A minibinder for a gammaproteobacterial heme iron utilization protein

The binder covered a mixed surface on a heme iron utilization protein from Gammaproteobacteria. Helices, neighboring strands and an acidic loop met there, setting glutamates among nonpolar side chains.

Target sequence: MSHTDVLADTAPKADAVTKNDAVHSELCRQLAELSEKEMSASTQELAARFGVSEYQLVAALPEEMAVMAHGSWAQSLLEELTGWGQLTTIVESEGSIFEFKGAFPAGKPGHGYFNLYSKEGTGLHGHLLLSQVSHIALLAKPFMGKASYSLQFFAANGRTMFKVYLGRDKQRQLLPEQVALFEQLRVRLIAQPQPAAE

Starting binder, 84 residues: MRSRAERIRAGLEEAQRMDRRERVRAVRRLARTYADDFSLFVEVVAEVLVKNRKSMSLYNRSFFLRGLPRSSRLRVYARIAERL

Co-folded model of the target and the binder:
């Protein structure tokens, strides 16, 4: 549920303002006590370790590592990604993982979907039900000892729908231009009023 | 004569070498010490964090700003993005 439009006017703000319930606060404390090596585990592994959804895990990370946007931003964020060059899109389904390396494709809204397309029909193609995206995280977190940057798209139940990672060169290094674009986007989103978790 | 920016930078680089709980406290103390020129403090914090982005994990970097009010953190994030 989006709170962006009503942030200033929402009368009972306790739920909208707060990731300060006891579970969230405890998770924040537990994450702050992890070693660097432990923090490099995947968000799936950490979520399983603490018995929370992947959304709850990411929402409890420090602001420097994770910025949350309302799901209504999904189309505009995906459209922006088309200009970022080589990315890695990841879809997990029941343990199977599909990875698509390449520029994020353009899309068109239609029939309740955001319909991804390629002029040659050989790239990432599909129909994204963006109405099911409740939240989107811009995540800057170590993974396996290296800095990693991604956008993670969550459904209302807190499970990840898909992720888009920044690309790497032949030496497995991040591309400085993409990191700069990511950081600029993060600042833009931080500056907007953001609803708390559901 | 050492400038205020150089003194702030030295303090932040010393804080970088502390454990993360001490780092939060050290950065908070520096912010109070230089409250009379807080725009300079913000600028130097952003400079140090950008300079050290390859040698400091994203997790350890997050402990530089945790003791500061959110409005101050937002200013630092904006300056970081401009320097990238």
């Amino acid at each position: 549920m989006s709170h962006t439009d009503v942030l200033a006017d929402t009368a009972p703000k306790a739920d909208a303002v707060t990731k300060n319930d006891a579970v969230h606060s405890e998770l924040c404390r537990q994450l702050a006590e992890l070693s660097e090596k432990e923090m490099s585990a995947s968000t799936q592994e950490l979520a399983a370790r603490f018995g929370v959804s992947e959304y709850q895990l990411v929402a409890a990370l420090p602001e420097e590592m994770a910025v949350m946007a309302h799901g209504s931003w999904a189309q505009s964020l995906l459209e922006e990604l088309t200009g970022w060059g080589q990315l890695t899109t990841i879809v997990e389904s029941e343990g199977s993982i599909f990875e698509f390396k390449g520029a994020f494709p353009a899309g068109k809204p239609g029939h309740g979907y955001f319909n991804l397309y390629s002029k040659e029909g050989t790239g990432l193609h599909g129909h994204l039900l963006l109405s099911q995206v409740s939240h989107i995280a811009l995540l800057a977190k170590p993974f396996m000892g290296k800095a990693s940057y991604s956008l993670q798209f969550f459904a209302a139940n807190g499970r990840t729908m898909f992720k888009v990672y920044l690309g790497r060169d032949k030496q497995r290094q991040l591309l400085p231009e993409q990191v700069a674009l990511f950081e600029q986007l993060r600042v833009r989103l931080i500056a907007q009023p953001q609803p708390a978790a559901e | 004569m050492r400038s205020r920016a150089e003194r702030i930078r030295a303090g932040l680089e010393e804080a970088q070498r502390m454990d993360r709980r001490e780092r939060v406290r050290a950065v908070r103390r520096l912010a109070r010490t230089y409250a009379d020129d807080f725009s300079l403090f913000v600028e130097v914090v952003a400079e140090v964090l950008v300079k050290n982005r390859k040698s400091m994990s994203l997790y350890n970097r997050s402990f530089f700003l945790r003791g500061l009010p959110r409005s101050s953190r937002l200013r630092v994030y904006a300056r970081i993005a401009e320097r990238l």

All structures and effects described here came from computation, and none was measured. Each mutant was built on the best design so far and compared with it.

Mutant 1. In S57W+L58I+R61H, the binder gave up S57, which hydrogen-bonded to target E36; L58, which lay against target A140, K141, A147 and Y149; and R61, which formed salt bridges with target E64 and E183. Predicted binding was reduced, and no reliable pose emerged. Lost pairing with the glutamates or a poorer fit of branched isoleucine could have been responsible, but the swaps could not be separated.

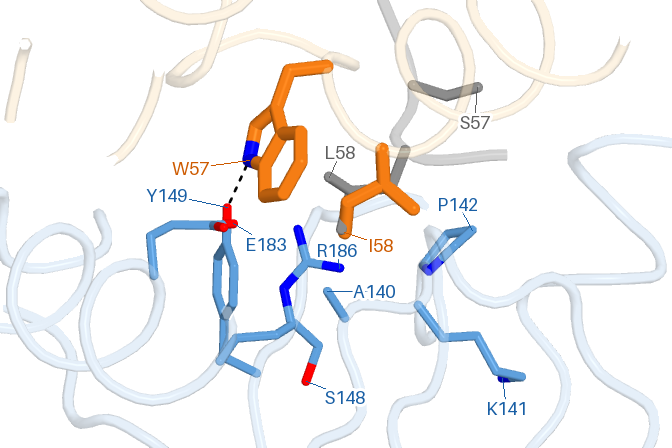
L58I and S57W with target A140, K141, P142 and Y149; old side chains are gray, new ones orange and target residues blue. Only one of the repeated predictions is pictured each time, with dashes for its possible hydrogen bonds; the text counts only contacts that most of the models share.

Mutant 2. S57R+L58S+R70I replaced the same serine and leucine, along with binder R70, which paired with target E63 and hydrogen-bonded to the backbone of target I190. The combination was computed to be unfavorable and left the binder's placement uncertain. Serine probably covered little of the strand surface, and isoleucine could supply neither of the arginine's polar bonds.

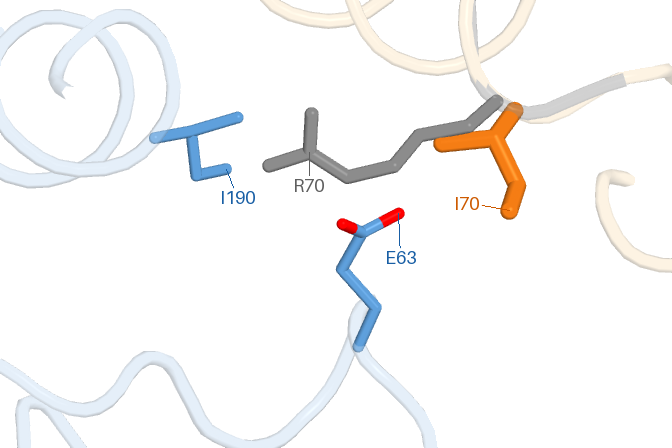
R70I with target E63 and I190.

Mutant 3. L58F+Y59K+L74F changed the strand-facing leucine, binder L74 against target I190, and binder Y59. This tyrosine hydrogen-bonded to the target backbone at L31, A32 and L34 while nestling among A32, E36, M39, M65 and P142. Predicted binding fell, with no dependable model of the complex. Lysine was presumably a poor substitute for a ring in that largely nonpolar pocket, though either phenylalanine might also have caused crowding.

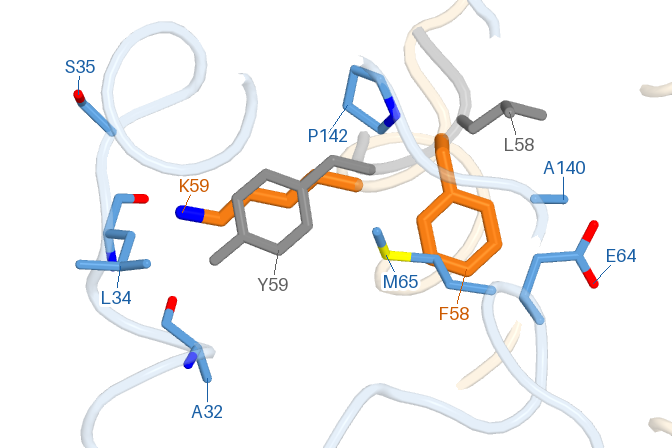
Y59K and L58F with target A32, L34, M65, A140 and P142.

Mutant 4. R70S+Y77E+L84E altered the binder's last helix and tail. Besides R70, it removed Y77, which hydrogen-bonded to target E63 and rested on E64 and I190, and L84, which touched target A180 and E183. The result was computed to be unfavorable, and the pose was unresolved. Removing a positive charge and adding negative ones likely suited this acidic surface poorly.

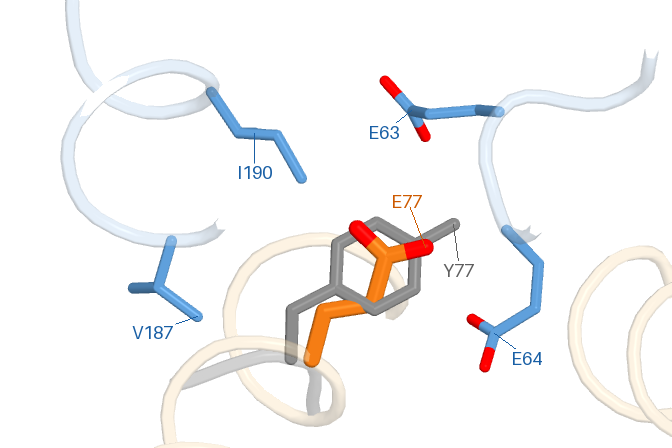
Y77E with target E63, E64, V187 and I190.

Mutant 5. Before R21K+F63Y+L84S, binder R21 paired with target E33, F63 leaned on target A32, and L84 met target A180 and E183. Predicted binding was essentially unchanged. K21 kept the salt bridge, Y63 hydrogen-bonded to the A32 backbone, and S84 touched only A180. Elsewhere, binder R20 and Y59 lost backbone hydrogen bonds while L74 gained nonpolar contacts. Gains and losses may have canceled, and the starting design was retained.

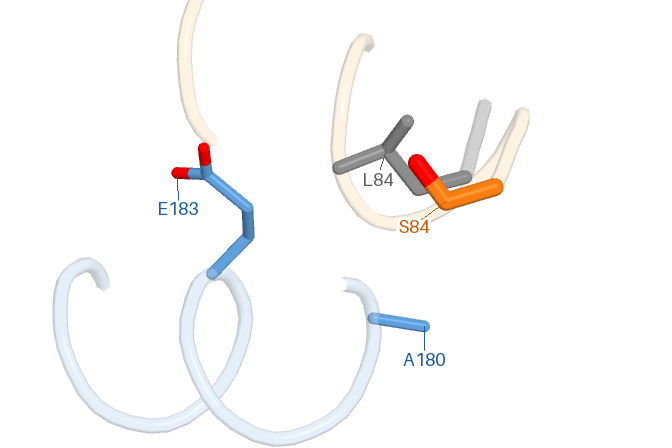
L84S with target A180 and E183.

Mutant 6. S71P stood alone, replacing a binder serine that made no lasting contact with the target. Predicted binding was greatly improved, and this became the best design so far. The proline made no lasting contact either. Binder R20 gained a hydrogen bond to the target E33 backbone, and Y59 picked up target S35 while losing its bonds to L31 and A32. These shifts did not explain so large a gain. Proline restricts backbone motion and often fits the first turn of a helix, so it may have steadied the start of the binder's last helix.

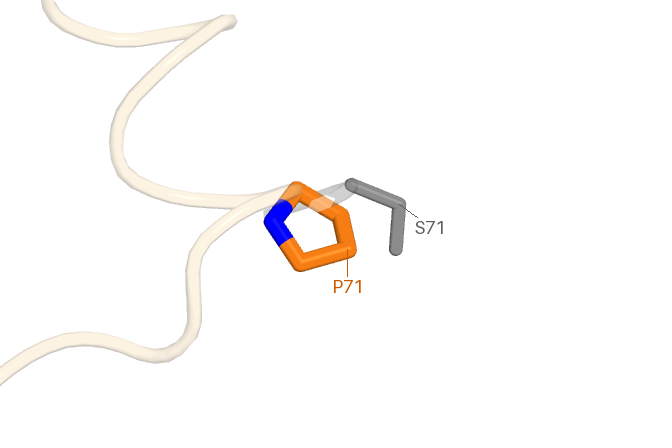
S71P, with no target residue close enough to be drawn.

Mutant 7. E43S+R61Q+Y77R was made on the P71 design. Binder E43 had no regular partner on the target, R61 paired with target E183, and Y77 lay on target E64 and I190. The set was computed to be strongly unfavorable, and no trustworthy pose remained. Glutamine could not keep the salt bridge, while arginine at 77 may have fitted I190 poorly and repelled nearby target R186.

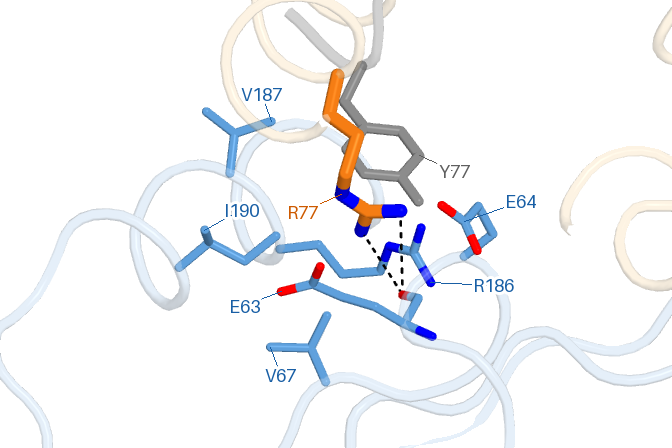
Y77R with target E63, E64, R186 and I190.

Mutant 8. N60H+Y77L+A78W exchanged that same tyrosine and two binder residues with only glancing contacts, N60 at target E36 and A78 at target V187. Predicted binding dropped sharply, and the binder could not be placed with confidence. Losing the ring at 77 or forcing a bulky one in beside it were both plausible causes.

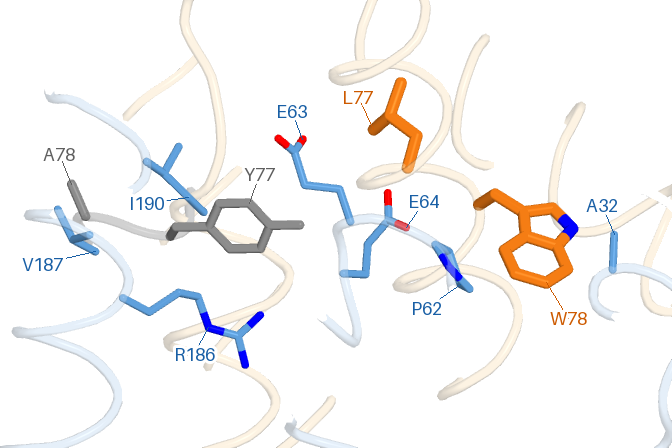
Y77L and A78W with target E63, E64, V187 and I190.

Mutant 9. L58D+F63Y+L65E involved binder L58 on the target strands, F63, which now only grazed target A32, and L65, which rested on target E64. These swaps were computed to be highly unfavorable, with no credible pose. Since mutant 5 had tolerated F63Y, suspicion fell on the acids: one would have faced a surface suited to leucine, the other a glutamate of like charge.

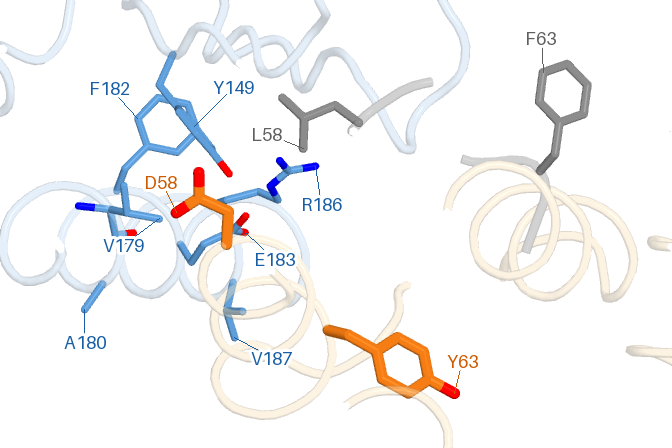
L58D and F63Y with target Y149, F182, E183 and R186.

Mutant 10. The single swap A78K lengthened a binder side chain that just brushed target V187. Predicted binding was reduced. The lysine likewise only brushed V187, so the contacts offered no clear explanation. It may have brought charge near a nonpolar patch without finding a partner.

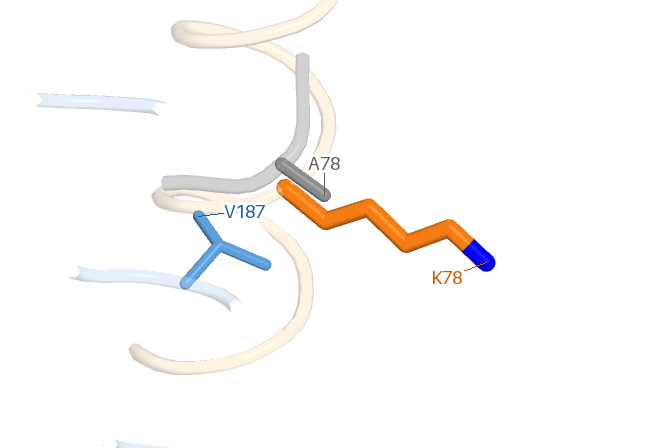
A78K with target V187.

Mutant 11. A81E, also made alone, replaced a binder alanine that sat against target E183 and Q184. It was computed to be very unfavorable, and a reliable pose was lost. Alanine probably let the two helices approach closely, whereas glutamate added both bulk and a negative charge next to E183.

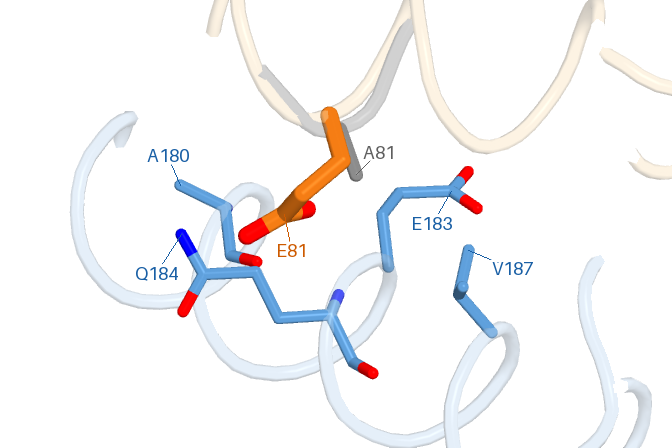
A81E with target A180, E183, Q184 and V187.

Mutant 12. Y59W+Y77A+A78I changed binder Y59, then bonded to the target L34 backbone and touching S35, E36 and M39, together with Y77 on target E64 and I190 and A78 near V187. Predicted binding was greatly reduced. W59 spread across target L31, A32, E36, M39, P62, M65 and P142 but made no backbone hydrogen bond. I78 settled on V187, while A77 scarcely reached R186 and V187. The broader packing apparently did not repay the loss of the tyrosines' interactions.

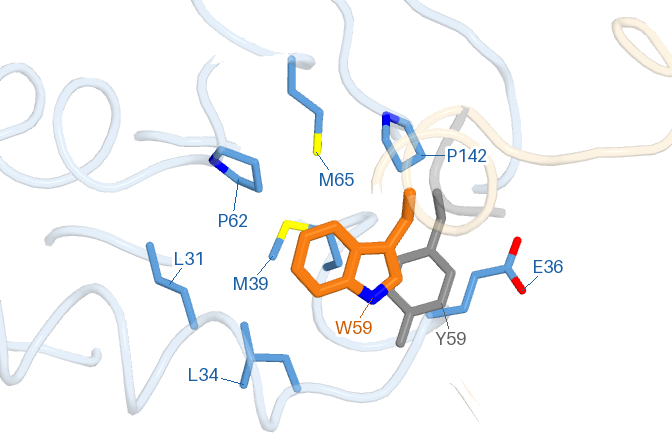
Y59W with target L31, L34, E36, M39, M65 and P142.

Mutant 13. In R21K+L74I+R75E, only binder L74 had a persistent contact beforehand, with target I190. Predicted binding was improved, and all three swaps were carried forward. I74 still lay on I190, while K21 and E75 stayed clear of the target. Binder Y59 regained its bonds to the L31 and A32 backbone and S57 packed against target E36, although R20, Y77 and A81 each lost a contact. The binder may have seated better, but no single swap could be credited.

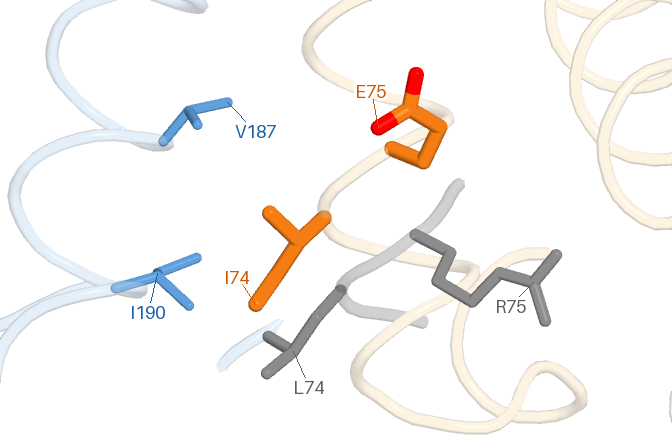
L74I and R75E with target V187 and I190.

Mutant 14. S39D+N60K+F64L replaced binder N60, now hydrogen-bonded to target E36, and binder S39 and F64, neither of which held on to the target. The outcome was computed to be strongly unfavorable, with the binder's position undetermined. Lysine might have been expected to suit E36, but charge alone evidently did not ensure a fit. The other swaps could also have disturbed the binder's own fold.

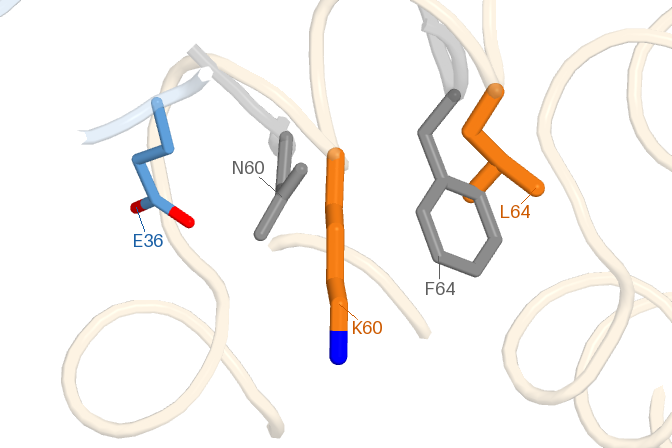
N60K and F64L with target E36.

Mutant 15. R73K+A78T+I80V exchanged binder R73, which formed salt bridges with target E63 and E64, and A78 and I80, which lightly touched target V187 and E183, respectively. Predicted binding was improved, and the swaps were kept. K73 preserved the salt bridges, T78 still only skimmed V187, and V80 had no lasting contact. Binder R70 lost its pairing with E63, and S57 its packing on E36. The contacts therefore left the gain unexplained.

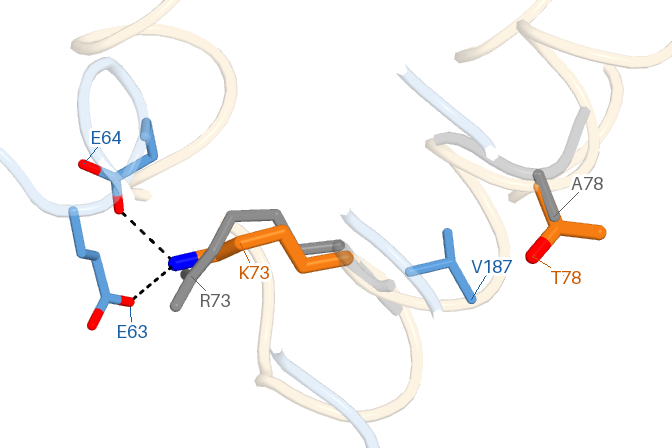
R73K and A78T with target E63, E64 and V187.

The best design overall was mutant 15, which carried R21K+S71P+R73K+L74I+R75E+A78T+I80V. Its interface was modeled with confidence, and its predicted binding was greatly improved over the start.

Final binder: MRSRAERIRAGLEEAQRMDRKERVRAVRRLARTYADDFSLFVEVVAEVLVKNRKSMSLYNRSFFLRGLPRPSKIEVYTRVAERL

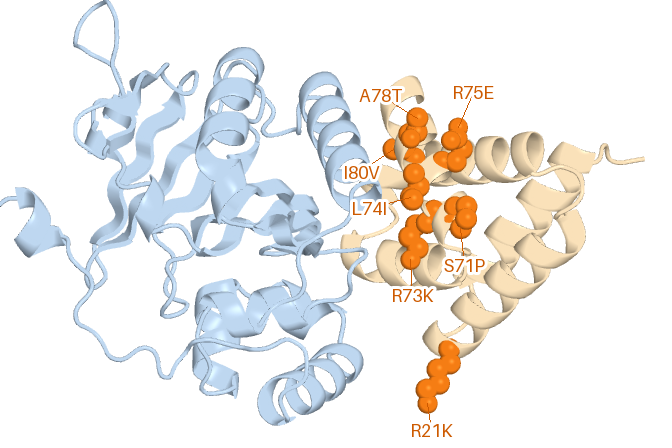
The whole final complex, with the target pale blue, the binder pale orange and side chains that differ from the start as orange spheres.

The predictions favored a binder with leucine at 58 on the target strands, tyrosine at 59 bonding to the backbone around L31–L34, and an aliphatic residue at 74 beside tyrosine at 77 on target I190. They also favored positive side chains at 61 and 73 facing target E183, E63 and E64, with S57 bonding to E36 and R70 to the I190 backbone. Most of these preferences rested on retained contacts and combined swaps. Single swaps gave firmer evidence for proline at 71, alanine over glutamate at 81, and avoiding lysine at 78, where threonine was accommodated. Designs that placed acids against this glutamate-rich face or replaced L58, Y59 or Y77 were consistently computed to be unfavorable.